The starting design was a 70-residue helical minibinder that had no reliably defined position on its target, a DinB family protein from an Omnitrophica bacterium. All structures and binding effects described here were inferred by computation, not measured.

Target sequence: MTVQEHLKASFVLPDFMMEHYLMDLSDEDLMVRPLPVINHFKWQLGHLVQGEHSHMNELKFRRMPELPEGFADLFTKETAKIDDPAFFPSKESLVETMTEQRKGTLQILDGLSESDLESETPEAIRYFGPKVGNVFSGEVIHWMLHVGQLTVLRKYLGKQTF

Starting binder sequence: MFNLSKEELRAILRDILDRLRDGSEDLSYQEILRLSAPGAIIIIFLEDRGDVDIAKDEDIVEFLKKSNDI

Predicted starting complex, target first:
């Protein structure tokens, strides 16, 4: 198994869990804070999607699909405290955007050689690690972190957890 | 994870929370991610079986608070 094949396979778990954990949650459910200090999941999902878009574009191999106009302005440290549902995209729009961006990530990864994956990570995103392959594994782990947060919301709403 | 007892899972979670708490200013982003992702998974397993109440565990609440912005 190549590094490329391994990295592609590693997205299966966060993709599966996110899809199944969101399936039975309403748009309104995603605005709920399980505890006052926890960001609502609309913000967390948009944060993940914006982060993935930015990280993949920083690699400068292939351009990610465009985000909806104004998307990045919706998911900042300052907007995490906003509780007005009208400020944020619908659940449907967020899931559609998430799916499209992940297709872009996997298309970039599919085009990378083992030598590309071993190359030096761009300075702007080197916090993922020294090699380009670390950006992909870091993205997988980042999504899993927020899958865990979604479990907290699900418990709070009385939903079944996986 | 299927071979670990709930005591072992709780012990691993406590170690992760302690390392995140005690080392937070000295940890790199990679180290934070590598500690935080297993913590989230362990929380899922323990919570699903009713072995932990997330809202009543101050260490889990602090973990979740710190993880929001990562």
């Amino acid at each position: 198994m190549t590094v490329q094949e391994h990295l592609k396979a590693s997205f299966v778990l966060p993709d599966f869990m996110m899809e199944h954990y969101l399936m039975d949650l309403s748009d309104e459910d995603l605005m709920v804070r399980p505890l006052p200090v926890i960001n609502h999941f609309k913000w967390q999902l948009g944060h993940l999607v914006q982060g993935e878009h930015s990280h993949m574009n920083e690699l400068k191999f292939r351009r990610m699909p465009e985000l909806p106009e104004g998307f990045a302005d919706l998911f900042t440290k300052e907007t995490a405290k906003i509780d007005d549902p009208a400020f944020f995209p619908s659940k449907e729009s967020l899931v559609e955007t998430m799916t499209e961006q992940r297709k872009g990530t996997l298309q970039i990864l599919d085009g990378l050689s083992e030598s590309d994956l071993e190359s030096e990570t761009p300075e702007a995103i080197r916090y993922f690690g020294p090699k380009v392959g670390n950006v992909f594994s870091g993205e997988v782990i980042h999504w899993m972190l927020h899958v865990g947060q979604l479990t907290v919301l699900r418990k709070y709403l009385g939903k079944q957890t996986f | 994870m299927f071979n670990l007892s709930k005591e072992e899972l709780r012990a691993i979670l406590r170690d992760i929370l302690d390392r995140l708490r005690d080392g937070s200013e000295d940890l790199s982003y990679q180290e934070i991610l590598r500690l935080s992702a297993p913590g989230a998974i362990i929380i899922i397993f323990l919570e699903d079986r009713g072995d932990v109440d997330i809202a009543k565990d101050e260490d889990i609440v602090e973990f979740l608070k710190k993880s929001n912005d990562i």

Each new design was built on the best one so far, called the working design. Residues belong to the binder unless identified as the target's.

## Design 1

Tyr29Arg/Gln30Glu/Ala40Tyr/Asn68Gly was predicted to diminish binding. It added charges and an aromatic ring to helix 2 and removed a loop amide, but neither design had a dependable pose from which to explain the loss.

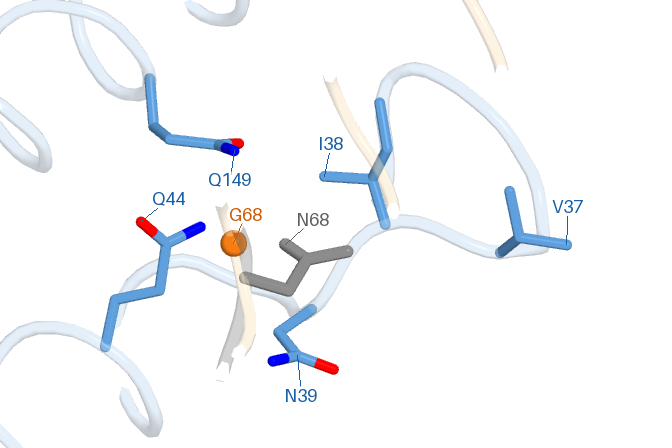
Asn68Gly near target Ile38, Asn39 and Gln149, with the old side chain gray, the new one orange and target residues blue. These views use one predicted model apiece and draw its polar contacts as dashes; the discussion ignores those that don't recur across predictions.

## Design 2

Tyr29His/Leu33Ile/Ala55Tyr was less likely to bind, by the model. Helix 2 received a smaller ring and a beta-branched side chain, while a loop gained bulk. Placement remained uncertain, leaving no contacts to compare.

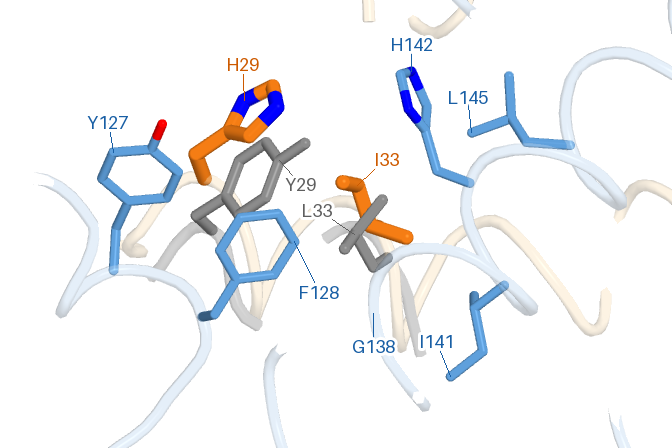
Leu33Ile and Tyr29His with target Tyr127, Phe128, Ile141 and His142.

## Design 3

Ala37Lys/Val61Leu/Asp69Val was expected to reduce affinity. The binder became less negatively charged, but without a settled pose the cause was unclear. The starting sequence remained the working design.

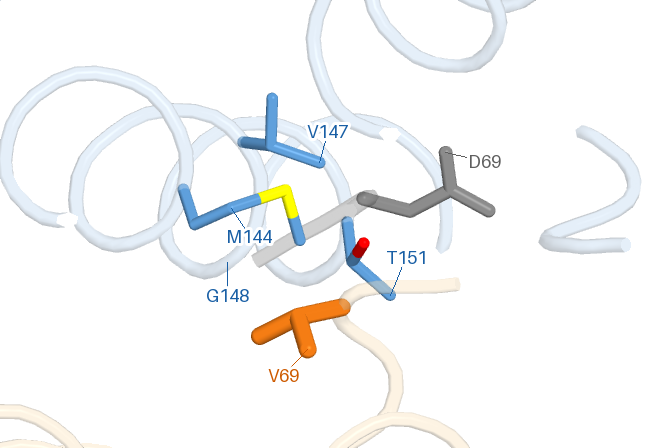
Asp69Val near target Met144, Val147 and Thr151, with the old binder laid onto the new pose.

## Design 4

Glu47Asp/Ile54Val/Ser67Thr was predicted to boost binding greatly and became the working design. A defined interface emerged: Asp47 in helix 2 lay against target Thr151 and Thr161, and loop residue Val54 met target Val152 and Lys155. In helix 3, Thr67 contacted target Leu145 and hydrogen-bonded to target Gln149.

Threonine adds a methyl group while keeping serine's hydroxyl, which plausibly suited these adjacent nonpolar and polar partners. The shorter side chains at 47 and 54 may have allowed a closer approach, although no substitution was tested alone.

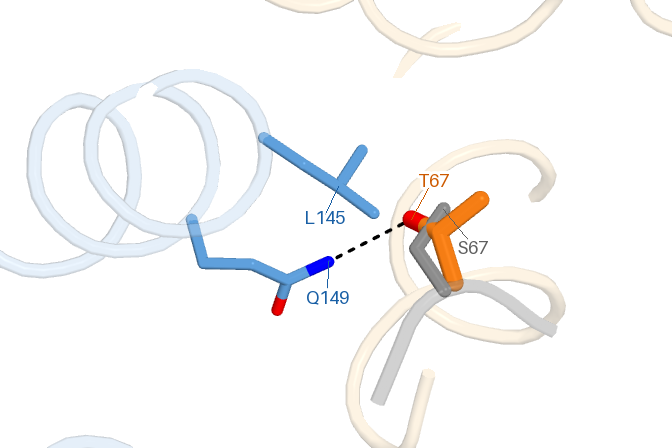
Ser67Thr beside target Leu145 and Gln149.

## Design 5

Ala40Met/Leu64Trp/Asn68Gln was predicted to destabilize the complex severely. In the working design, Ala40 rested on target Leu145, Leu64 sat among target Ile38, Gln149 and Val152, and Asn68 hydrogen-bonded to the side chain and backbone of target Asn39. The variant lost its defined pose, perhaps because larger side chains crowded the interface or misplaced the amide.

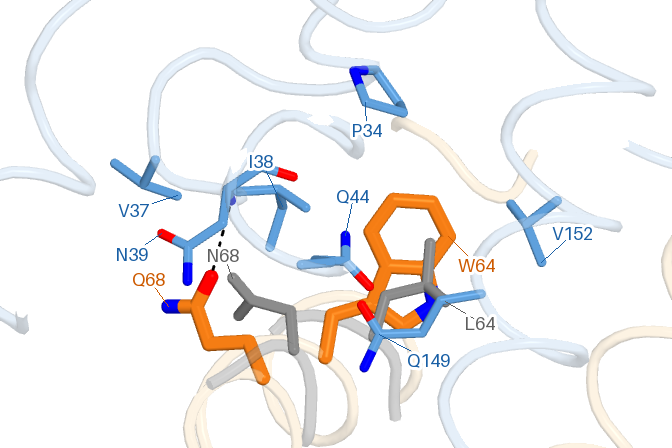
Asn68Gln and Leu64Trp with target Ile38, Asn39, Gln149 and Val152.

## Design 6

By the model, Arg34Lys/Phe63Leu/Asn68Phe was far less likely to bind, and it could not be placed reliably. Arg34 had only grazed the target, whereas Phe63 had leaned on target Leu145. Phenylalanine at 68 could not reproduce the amide's hydrogen bonds to target Asn39, a possible cost alongside the loss of the ring at 63.

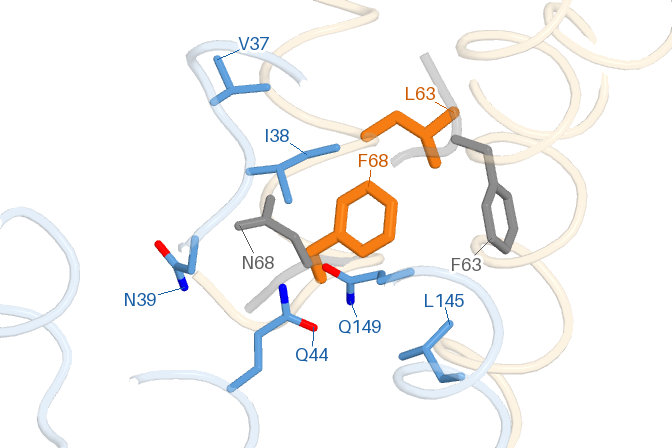
Asn68Phe and Phe63Leu with target Ile38, Asn39 and Leu145.

## Design 7

Leu33Val/Ala37Asn/Val54Tyr was predicted to be highly damaging and left the pose unresolved. Leu33 had nestled against target Phe128, Ile141 and His142, a patch that the shorter valine may have filled poorly. Asn37 introduced polarity where alanine had brushed target Ile141, and tyrosine may have been too large for the site of Val54.

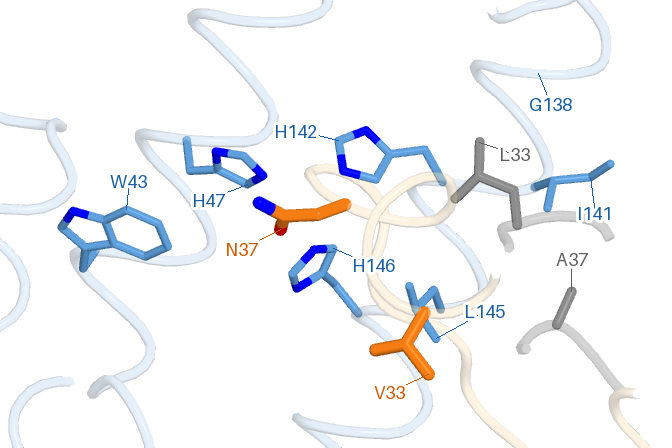
Leu33Val and Ala37Asn near target Ile141, His142 and Leu145, with the variant laid onto the earlier pose.

## Design 8

With Leu33Phe/Ala37Ile/Ile44Tyr/Leu64Ile, affinity was expected to fall sharply. Ile44 had contacted target Met17, Val147 and Thr151, and both leucines had occupied largely nonpolar patches. The replacements were also mostly hydrophobic, yet no clear pose survived, suggesting that side-chain shape mattered as well.

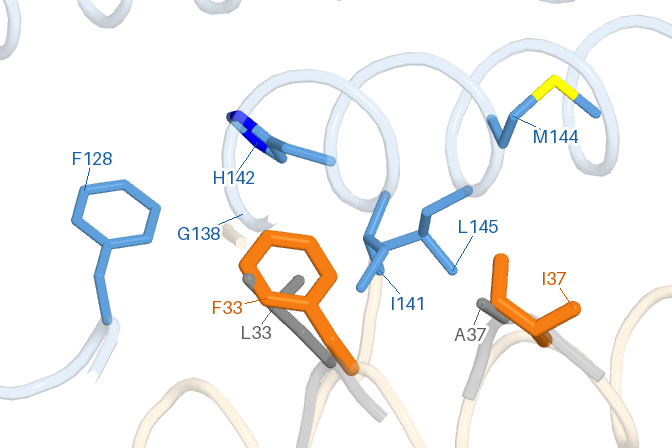
Leu33Phe and Ala37Ile with target Phe128, Ile141 and Leu145.

## Design 9

Gln30Gly/Ser36Ala/Phe45Ile was expected to enhance affinity substantially and became the working design. Gly30 kept the backbone hydrogen bond to target Tyr127 but gave up glutamine's packing and hydrogen bond with target Phe128. Arg34 now bonded to the backbone of target Phe128 and lay against target Ile141, so removing the glutamine may have made room for it.

Ala36 touched target Leu145 more lightly than serine had, and position 45 made no lasting contact before or after. The gain could not be assigned to any one substitution.

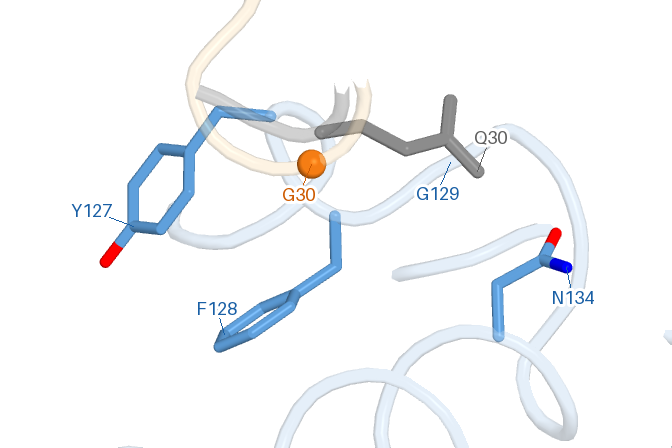
Gln30Gly beside target Tyr127, Phe128 and Gly129.

## Design 10

Ala37Phe/Ala40Arg/Asn68Lys/Asp69Ile was predicted to diminish binding greatly, and its placement became uncertain. Both alanines had faced target Leu145, probably with little room for a ring or a long charged chain. The loop substitutions also replaced the amide bonded to target Asn39 and the aspartate resting on target Trp43.

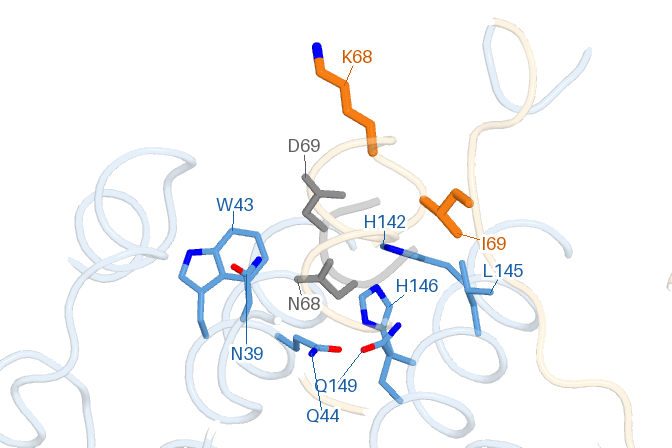
Asn68Lys and Asp69Ile near target Asn39 and Trp43, with the variant laid onto the earlier pose.

## Design 11

Arg34Glu/Glu58Pro/Lys65Arg was predicted to be tolerated, but offered no clear gain and was not kept. Glu34 stayed against target Ile141 while losing the bond to the target Phe128 backbone, which suggested that this bond was dispensable. Arg65 retained lysine's contact with target Val37 but not target Ile38, and position 58 remained off the interface.

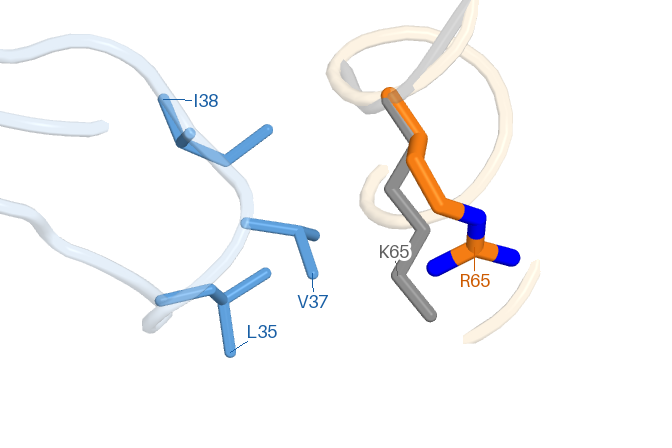
Lys65Arg with target Leu35, Val37 and Ile38.

## Design 12

Gly30Ser/Ala40Gly/Ile70Val was much less likely to bind, by the model, and had no dependable pose. Ile70 had rested on target Leu145 while its backbone hydrogen-bonded to target His47, His142 and His146. Trimming both 40 and 70 may have weakened packing around that leucine, and glycine can also loosen a helix. Ser30 added a side chain beside the backbone link to target Tyr127.

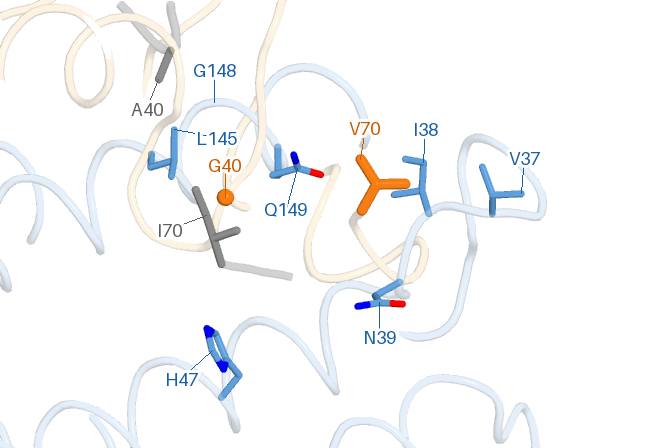
Ile70Val and Ala40Gly near target His47, Leu145 and Gln149, with the variant laid onto the earlier pose.

## Design 13

Asp47Ser/Asp48Gln/Ala55Gln left predicted binding essentially unchanged and was not carried forward. Ser47 added a hydrogen bond to target Thr151, and Gln48 bonded to target Tyr21 and the target Phe162 backbone, where aspartate had made only glancing contact. However, Gln55 lost alanine's packing against target Lys155 and Tyr156, and contacts shifted at Ile43, Ile44 and Val54. The gains and losses may have cancelled.

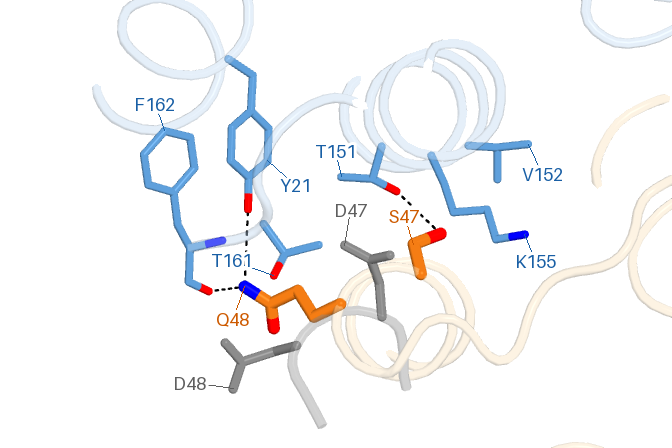
Asp47Ser and Asp48Gln with target Tyr21, Thr151 and Phe162.

## Design 14

Ala37Phe/Val54Leu/Leu64Asn was predicted to destabilize the complex markedly, leaving no defined pose. A polar amide was probably a poor replacement for leucine between target Ile38 and Val152. Added bulk at 37, near target Ile141, and at 54, beside target Lys155, may also have interfered.

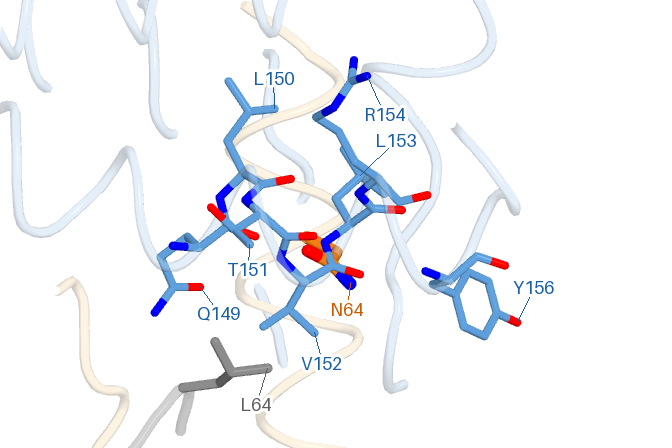
Leu64Asn near target Gln149 and Val152, with the variant laid onto the earlier pose.

## Design 15

For Leu33Asn/Ile43Val/Leu64Tyr, a large reduction in affinity was expected, and the binder could not be positioned with confidence. Asn33 removed hydrophobic surface that had met target Phe128 and Ile141, and Val43 shortened a side chain that had reached target Thr151. Tyrosine, like tryptophan earlier, may have been the wrong shape for the Leu64 site.

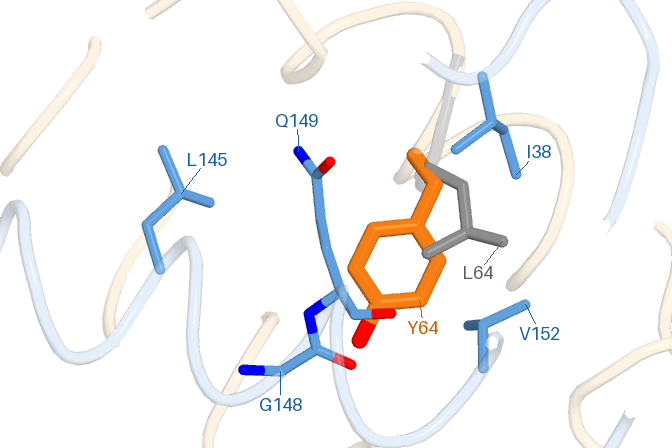
Leu64Tyr among target Ile38, Gln149 and Val152.

## Design 16

Ile12Arg/Ser28Thr/Ala55Ser/Val61Gln was predicted to be advantageous and became the working design. Like their predecessors, Ser55 contacted target Lys155 and Tyr156, Gln61 met target Leu35, and Thr28 skimmed target Tyr127. Position 12 in helix 1 stayed off the interface. These unchanged contacts did not explain the improvement.

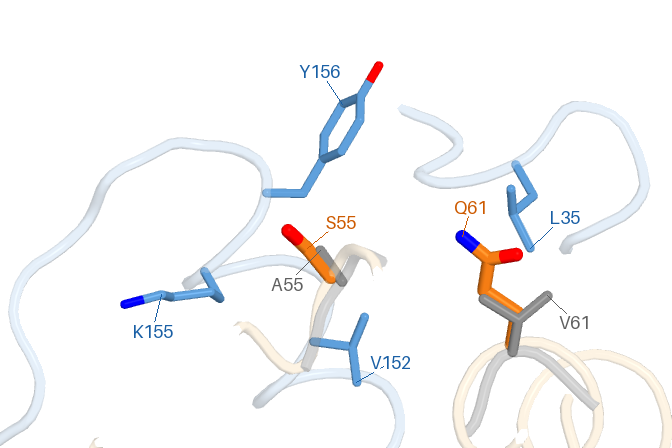
Ala55Ser and Val61Gln with target Leu35, Lys155 and Tyr156.

## Design 17

Arg34Gln/Ile43Leu/Ile60Arg was predicted to be strongly damaging, although a pose persisted. Gln34 lost the bond to target Phe128, Leu43 only grazed target Thr151, and Arg60 lost a light contact with target Val152. Asp47 also came away from target Thr151, and Asp53 and Val54 from target Lys155, while new packing formed at target Leu145 and Gln149. Because design 11 had tolerated losing the same bond, loosening around target Thr151 and Lys155 seemed the likelier cause.

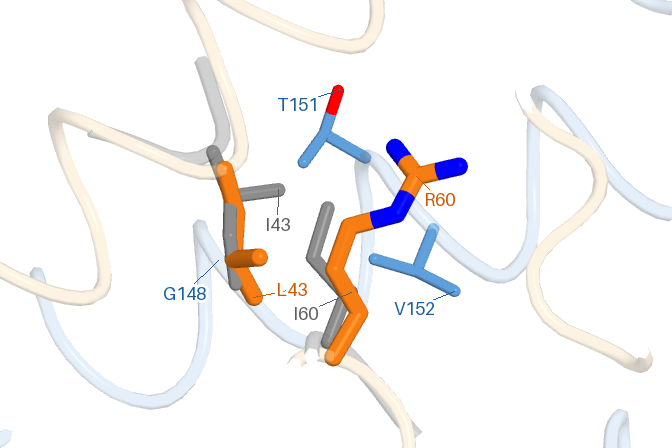
Ile43Leu and Ile60Arg with target Gly148, Thr151 and Val152.

## Design 18

Ala40Pro/Asp53Ser/Phe63Leu/Ile70Val was predicted to diminish binding severely, with no reliable pose remaining. Ala40, Phe63 and Ile70 had all bordered target Leu145, and Asp53 had lain against target Lys155. Proline may have distorted helix 2, while the other substitutions reduced hydrophobic bulk and removed a potentially complementary charge.

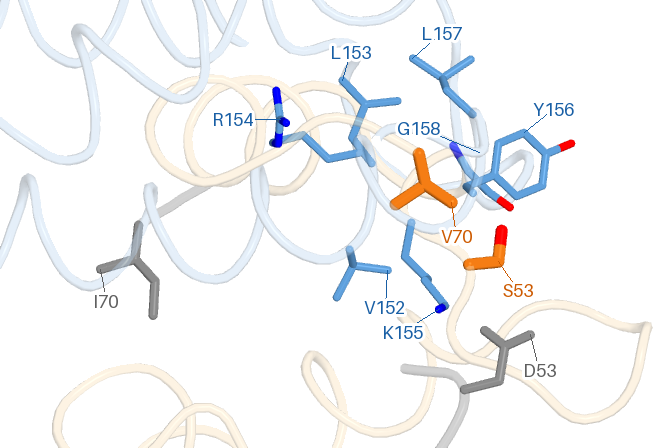
Ile70Val and Asp53Ser near target Val152, Lys155 and Tyr156, with the variant laid onto the earlier pose.

## The resulting interface

Design 16 was the best overall, with a confidently modelled interface and far better predicted binding than the start. It combined Glu47Asp/Ile54Val/Ser67Thr, Gln30Gly/Ser36Ala/Phe45Ile and Ile12Arg/Ser28Thr/Ala55Ser/Val61Gln.

Final binder sequence: MFNLSKEELRARLRDILDRLRDGSEDLTYGEILRLAAPGAIIIIILDDRGDVDVSKDEDIQEFLKKTNDI

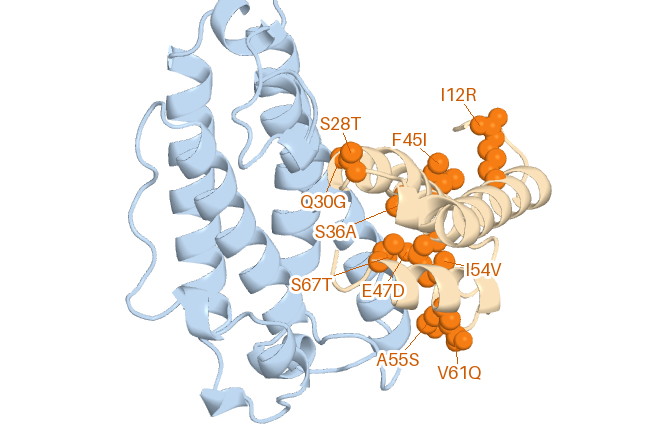
The final complex, with the target pale blue, the binder pale orange and side chains that differ from the start as orange spheres.

The predictions favored closely fitted hydrophobic side chains: Leu33 against target Phe128 and Ile141; Ala40, Phe63 and Ile70 around target Leu145; Ile43 and Ile44 at target Thr151; and Val54 and Leu64 beside target Val152. Hydrogen bonds complemented this packing, from the Gly30 backbone to target Tyr127, Tyr29 to target His142, Thr67 to target Gln149, Asn68 to target Asn39, and the Ile70 backbone to the target's histidines. Short polar side chains suited position 47, and positions 34, 48, 55, 61 and 65 accepted some polar alternatives.

The predictions disfavored designs that enlarged Ala37 or Val54, or replaced Leu33, Ala40, Ile43, Phe63, Leu64, Asn68 or Ile70, even conservatively. Since substitutions always came in groups, these preferences were inferred from recurring patterns. Together they favored preserving the shape of the hydrophobic contacts and the hydrogen bonds of the C-terminal tail while varying the polar positions around them.